# Changing a minibinder against SdhE

The target was the FAD assembly factor SdhE from Cyanobacteriota.

Target sequence: MNPQLLRHLWTLVDRSQSSQVLALDDNGLVHWLLEQFMVQRPINQTETDQLSQYIRTKLPLIRDLVQGP

Starting binder sequence: SEAEKLFKKAFEILKNEGKILEKLAEKALKELKSPKKIFKLFIDIYNEFKKSKDKSIKNFKKIFRKVLKKYNLGDVKKYRDLYRFLLFIVFENQ

The predicted pose of the binder on its target:
Amino acid sequence: MNPQLLRHLWTLVDRSQSSQVLALDDNGLVHWLLEQFMVQRPINQTETDQLSQYIRTKLPLIRDLVQGP
Amino acid sequence: SEAEKLFKKAFEILKNEGKILEKLAEKALKELKSPKKIFKLFIDIYNEFKKSKDKSIKNFKKIFRKVLKKYNLGDVKKYRDLYRFLLFIVFENQ
């Protein structure tokens, strides 16, 4: 996957409020992050599919980063 | 060692690609004002994690707490951003 997409995603995660992220189930969180991502950077369907799959595999990491120890 | 190479690679990524990783590293240094101690902690944590059969974030967090106790550093809540920095290094595909 394009490293710039990953950088943008992790910047978005860093800006996200923990209450918002932790309130969403898996599908909701993937959808919400994609929606927020595309506001800032439009992506084609191939990129969307790749990013969606990446986010889904990283949901435990994403949640733990916003929650903390 | 493998842990040393991974930690060094993370700093290369900081320079070029990883604004979040740079921000986490900066915050981690505020919590534990010693890059040398952060490095030693990472080596101990990573080596124990690599030996473990459980590769989950839950187990990584457990190991992090154990190593903090070993170094007499106190509660993990004091080291929130150090935790996040090391977690990101291990679990993001770098």

Every structure and binding outcome here was computed rather than measured.

## I20→Y and R84→K

We began with binder I20, which rested on target W10, and binder R84, which formed a salt bridge with target D14 and both touched L65 and hydrogen-bonded to its backbone. With I20→Y and R84→K, the predicted interaction was essentially undisturbed, so the starting design remained the running best.

The tyrosine reached target D14 as well as W10, while the lysine kept the salt bridge but lost the hydrogen bond. Binder E92 also gained a salt bridge to target K58. Gains and losses may have cancelled.

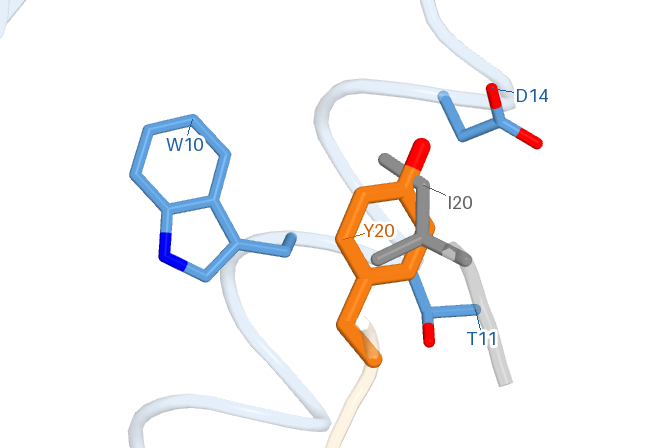
Binder I20→Y, with the old side chain in gray, the new one in orange, and target W10, T11 and D14 in blue. Dashes in these pictures mark polar contacts in a single prediction; the text goes by what most predictions agree on, which may be fewer bonds.

## K61→I and E92→Q

Binder K61 paired with target D64 and touched P69, while binder E92 touched target W10 and hydrogen-bonded to Y54. Checked in silico, K61→I with E92→Q looked like a binder downgrade, and was dropped.

The complex could not be placed reliably, leaving no new contacts to read. Isoleucine cannot form a salt bridge, a plausible cost, although the glutamine may also have contributed.

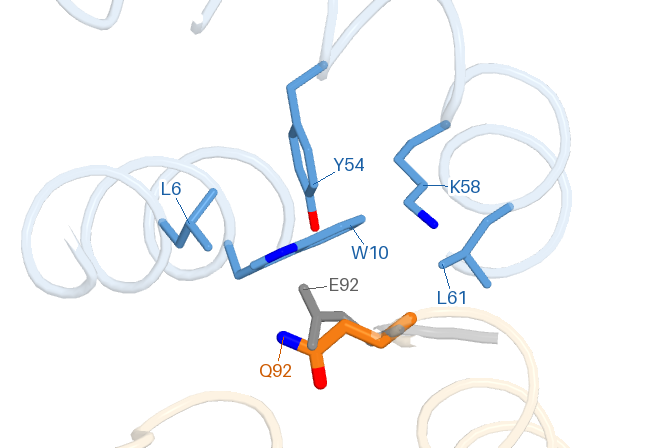
Binder E92→Q beside target W10, Y54 and K58.

## F11→L, I20→Y and R80→E

Binder F11 had no lasting target contact, binder I20 lay against target W10, and binder R80 touched target P69 and hydrogen-bonded to the backbone of V66 and Q67. In the variant with F11→L, I20→Y and R80→E, predicted recognition of the target was improved over the running best. All three changes were carried forward.

The tyrosine again spanned target W10 and D14, and the glutamate kept only P69. Binder R84 lost its salt bridge, and binder F88 drew away from target L65. The broader aromatic surface may have helped, but the contacts did not clearly explain the gain.

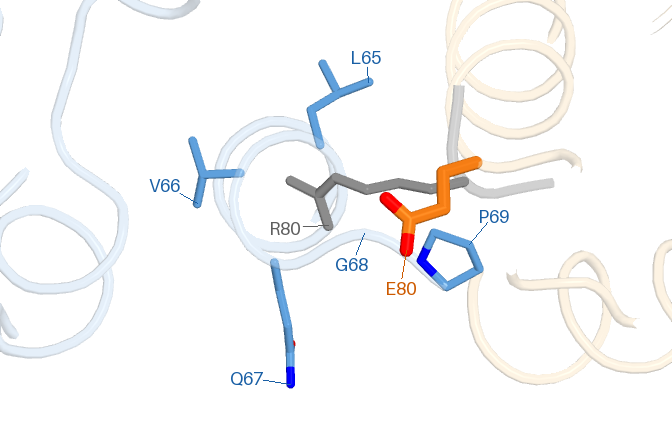
Binder R80→E beside target V66, Q67 and P69.

## L14→A and N47→D

Neither binder L14, in helix 1, nor binder N47, in helix 3, touched the target consistently. What L14→A and N47→D did to predicted binding was strengthen it, and this variant became the running best.

The new residues made no steady contact either, and binder K23 stopped packing against target D14. The interface offered no explanation; an effect on the binder's own fold or charge was possible.

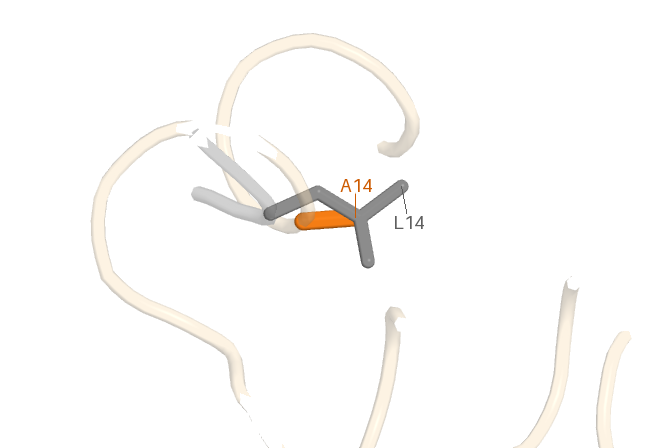
Binder L14→A, with no target residue near enough to draw.

## E2→D and R84→K

Binder E2 lay outside the interface, whereas binder R84 held target L65 through packing and a backbone hydrogen bond. Due to E2→D and R84→K, the modelled interaction was undermined, and neither was kept.

The aspartate stayed out of contact and the lysine preserved both interactions, but binder Y83 lost touch with target G68. Both changes conserved charge, so side-chain shape may have mattered, though the cause remained unclear.

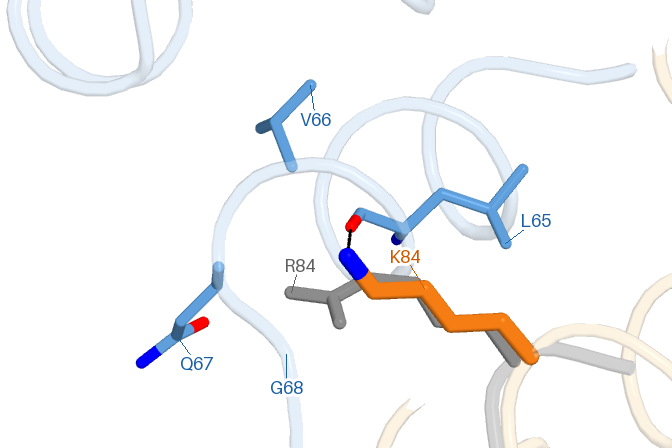
Binder R84→K beside target L65, V66, Q67 and G68.

## I57→K and R84→V

Binder I57, in helix 4, nestled against target P60, L61 and D64, and binder R84 hydrogen-bonded to the backbone of target L65. In silico, I57→K with R84→V looked like a major downgrade, so the running best stood.

No dependable binding arrangement emerged. Lysine brought a charge to a largely nonpolar patch, and a valine side chain cannot donate a hydrogen bond. Either could have been responsible.

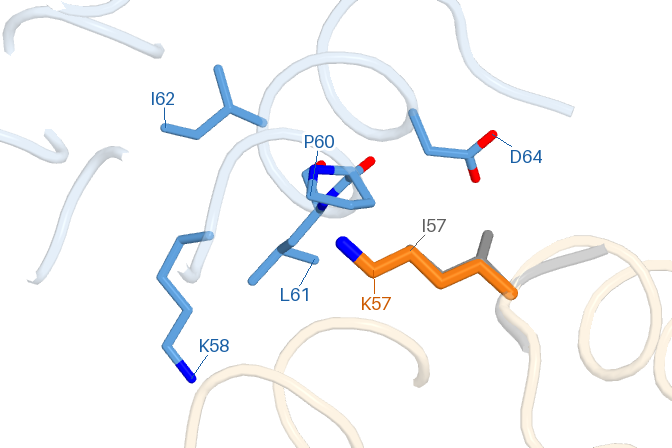
Binder I57→K near target P60, L61 and D64, with the variant laid onto the earlier design's pose.

## E80→G and F88→R

In binder helix 5, E80 touched target P69 and F88 leaned on target W10. In the E80→G and F88→R variant, predicted recognition was far poorer than in the running best, and the pair was discarded.

The binder's position became uncertain. Arginine probably suited this hydrophobic site less well than phenylalanine, and glycine may have loosened the helix.

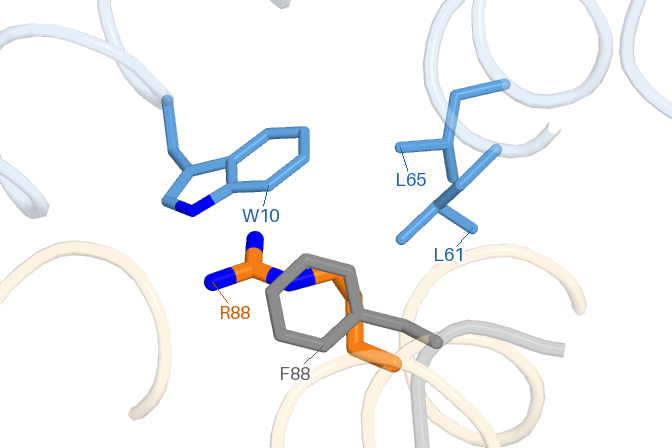
Binder F88→R beside target W10, L61 and L65.

## E17→Q and K19→G

Binder E17 made a backbone hydrogen bond with target R7, which binder K19, in the adjoining loop, only grazed. What E17→Q and K19→G did to computed binding was strengthen it, giving a new running best.

Both positions kept those contacts. Nearby, however, binder Y20 now reached target L65, and binder K23 again packed against target D14. A more flexible loop may have let helix 2 settle onto the target, although neither change was tested alone.

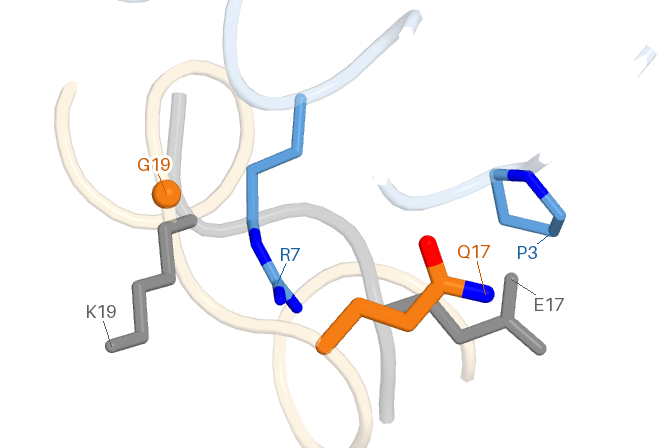
Binder E17→Q and K19→G beside target P3 and R7.

## I57→A, E80→K and N93→L

Binder I57 covered target P60, L61 and D64, binder E80 met target P69, and binder N93 brushed target K58. Checked in silico, I57→A, E80→K and N93→L together looked like a steep downgrade, and none was retained.

The alanine reached only target D64, the lysine still met P69, and the leucine found no steady partner. Binder R84 regained its salt bridge to target D14, but binder K61 lost its own to target D64, and binder Y20 and K23 lost their recently gained packing. Alanine was probably too small for the patch, though the charge reversal could also have hurt.

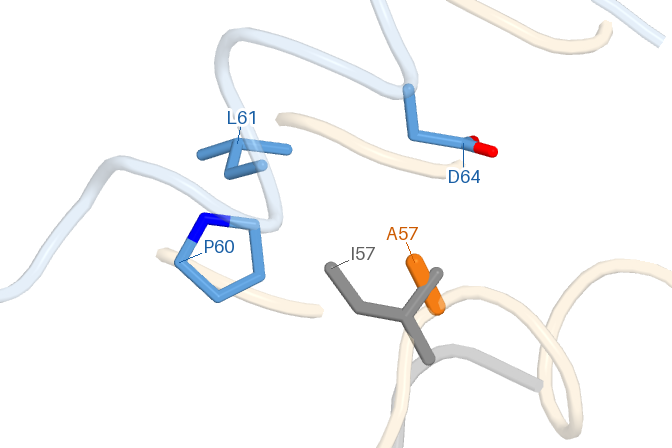
Binder I57→A beside target P60, L61 and D64.

## K23→R and L87→H

Binder K23 formed a salt bridge with target D14, and binder L87 sat among target L61, D64 and L65. Due to K23→R and L87→H, the predicted interaction was severely undermined, and the running best was unchanged.

The model gave no trustworthy complex. Since arginine preserved the positive charge, the likelier problem was a polar histidine ring facing two target leucines.

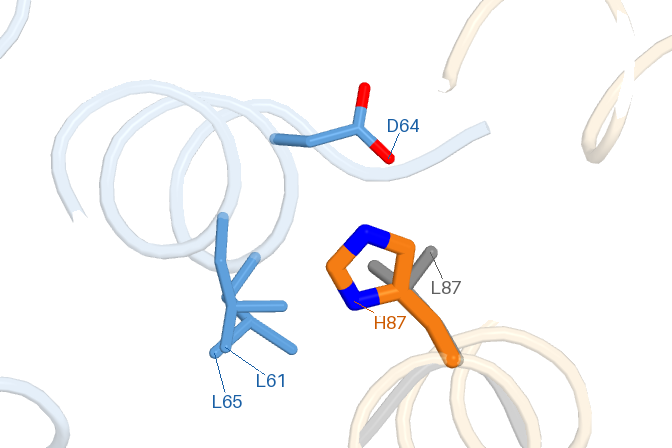
Binder L87→H near target L61, D64 and L65, with the variant laid onto the earlier design's pose.

## I57→Y and F88→I

Binder I57 rested on target P60, L61 and D64, while binder F88 by now spanned target W10 and L65 again. In the I57→Y and F88→I variant, modelled recognition was much poorer than in the running best, so both were dropped.

The tyrosine kept the same partners, but the isoleucine missed target W10. Binder F91 and E92 lost their backbone hydrogen bonds with target K58, and binder Y20 left target L65. New contacts, including a salt bridge from binder E92 to target K58, apparently did not compensate. The lost ring at one site or the added bulk at the other may have shifted the binder.

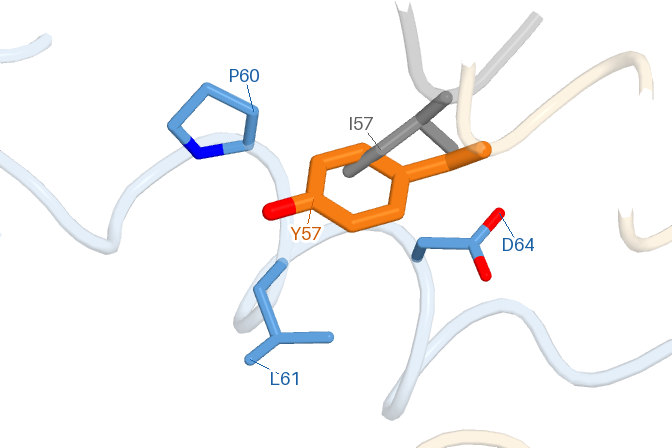
Binder I57→Y beside target P60, L61 and D64.

## G19→E and K61→W

Binder G19 skimmed target R7, and binder K61 paired with target D64 while touching P69. What G19→E and K61→W did to predicted binding was weaken it sharply, and the variant was set aside.

The glutamate just reached target T11, and the tryptophan kept P69 without the salt bridge. Packing was also lost between binder K23 and target D14, and between binder V76 and target P69. As with K61→I, removing the charge was a plausible cause, though the loop may also have missed its glycine.

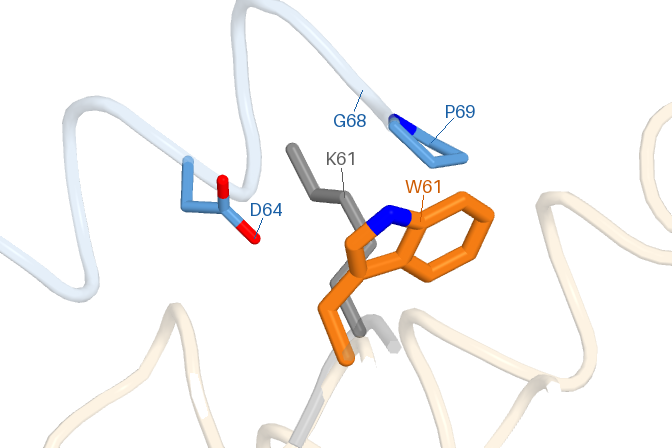
Binder K61→W beside target D64, G68 and P69.

## Y20→R and Y83→F

Binder Y20 lay across target W10, D14 and L65, while binder Y83 hydrogen-bonded to target D64 and packed against it and P69. In silico, Y20→R with Y83→F looked like a large downgrade, and was not carried forward.

The docking was too uncertain to interpret. Arginine removed an aromatic surface and phenylalanine removed a hydrogen-bonding hydroxyl, so either loss might have mattered.

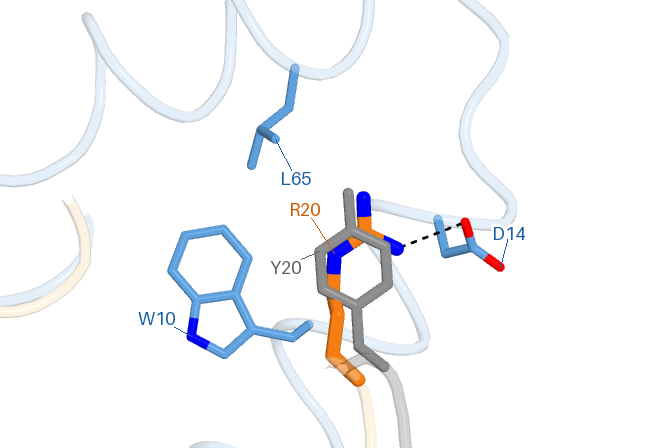
Binder Y20→R beside target W10, D14 and L65.

## F88→I and F91→Y

Binder F88 touched target W10 and L65, and binder F91 rested on target L61 and made a backbone hydrogen bond with K58. In the F88→I and F91→Y variant, predicted recognition fell far below that of the running best, which stayed in place.

The isoleucine again missed target W10, and the tyrosine kept L61 but lost the hydrogen bond. Binder Y20 and L87 both parted from target L65. This repeat suggested that a short, branched side chain could not replace the ring of binder F88, although F88→I never appeared alone.

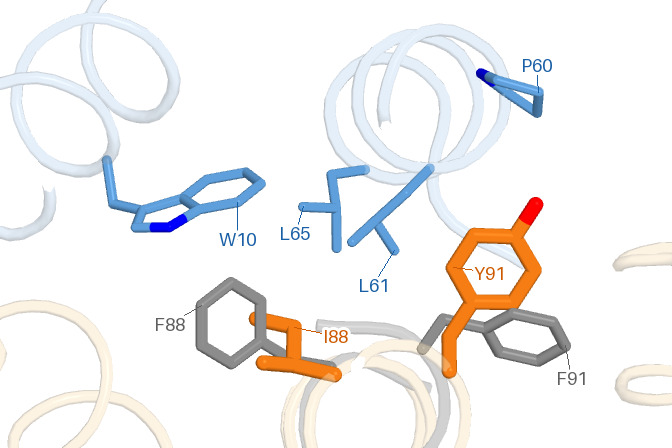
Binder F88→I and F91→Y beside target W10, P60, L61 and L65.

## F88→N and E92→P

Binder F88 bridged target W10 and L65. Binder E92 touched target W10, hydrogen-bonded to Y54 and made a backbone hydrogen bond with K58. Due to F88→N and E92→P, the computed interaction was badly undermined, and both were rejected.

No reliable bound structure was found. Asparagine offers little hydrophobic surface, and proline, lacking a backbone amide hydrogen, may have distorted the end of helix 5.

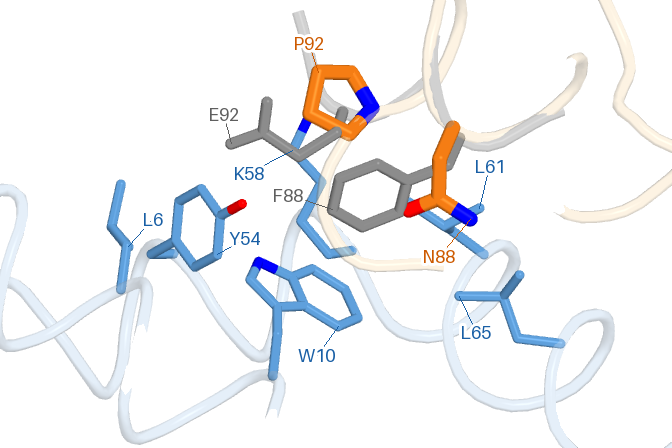
Binder F88→N and E92→P near target W10, Y54, K58 and L65, with the variant laid onto the earlier design's pose.

## Q17→E and L87→F

Binder Q17 made a backbone hydrogen bond with target R7, and binder L87 fitted against target L61, D64 and L65. What Q17→E and L87→F did to expected binding was weaken it greatly, so neither was kept.

The binder had no clear placement. Earlier designs had tolerated glutamate at binder position 17, so suspicion fell on the phenylalanine, which may have been too bulky for the site.

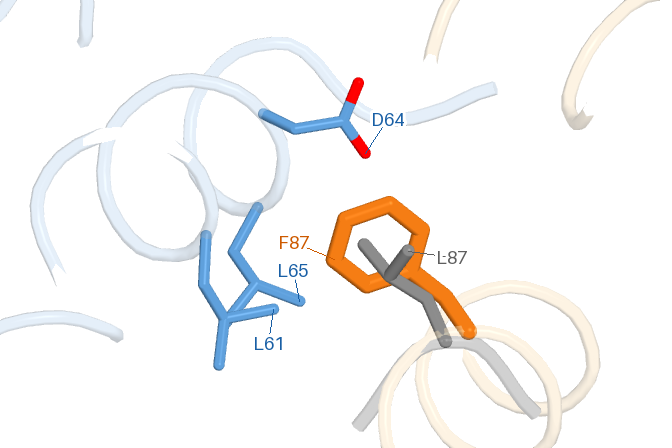
Binder L87→F beside target L61, D64 and L65.

## What SdhE wanted from a binder

The best design overall carried F11→L, L14→A, E17→Q, K19→G, I20→Y, N47→D and R80→E. Its predicted binding was far better than that of the start, with a confidently modelled interface.

Final binder sequence: SEAEKLFKKALEIAKNQGGYLEKLAEKALKELKSPKKIFKLFIDIYDEFKKSKDKSIKNFKKIFRKVLKKYNLGDVKKYEDLYRFLLFIVFENQ

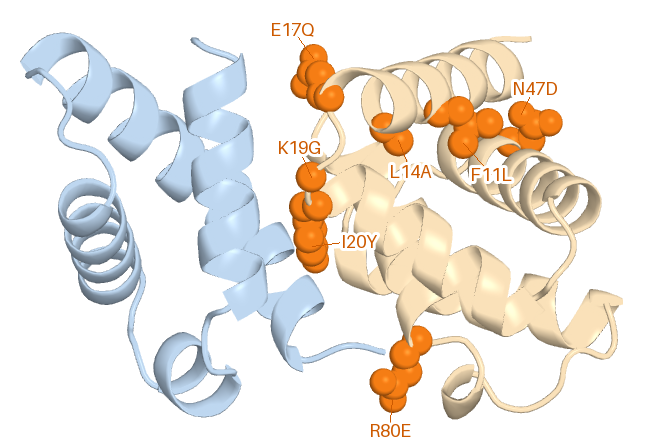
The final complex, with the target in pale blue, the binder in pale orange and the side chains that differ from the start as orange spheres.

Because changes always came in groups, the preferences at single positions remained inferences. The predictions favored a closely fitted hydrophobic center: medium-sized aliphatic side chains at binder I57 and L87, and aromatic rings at binder Y20, F88 and F91, together covering target W10, P60, L61 and L65.

Around that center, they favored positive charges at binder K23 and K61, opposite target D14 and D64. They also favored keeping the hydrogen bonds from binder Y83, R84 and E92 to target D64, the L65 backbone and Y54, respectively. The gains came with changes mostly at the rim or outside the interface, including a glycine in the loop before helix 2, and each winning set made the binder no more positive.

The predictions argued against shrinking, enlarging or adding polarity to the aliphatic center, giving up the rings at binder positions 20 and 88, removing the charge of binder K61, and placing glycine or proline in helix 5.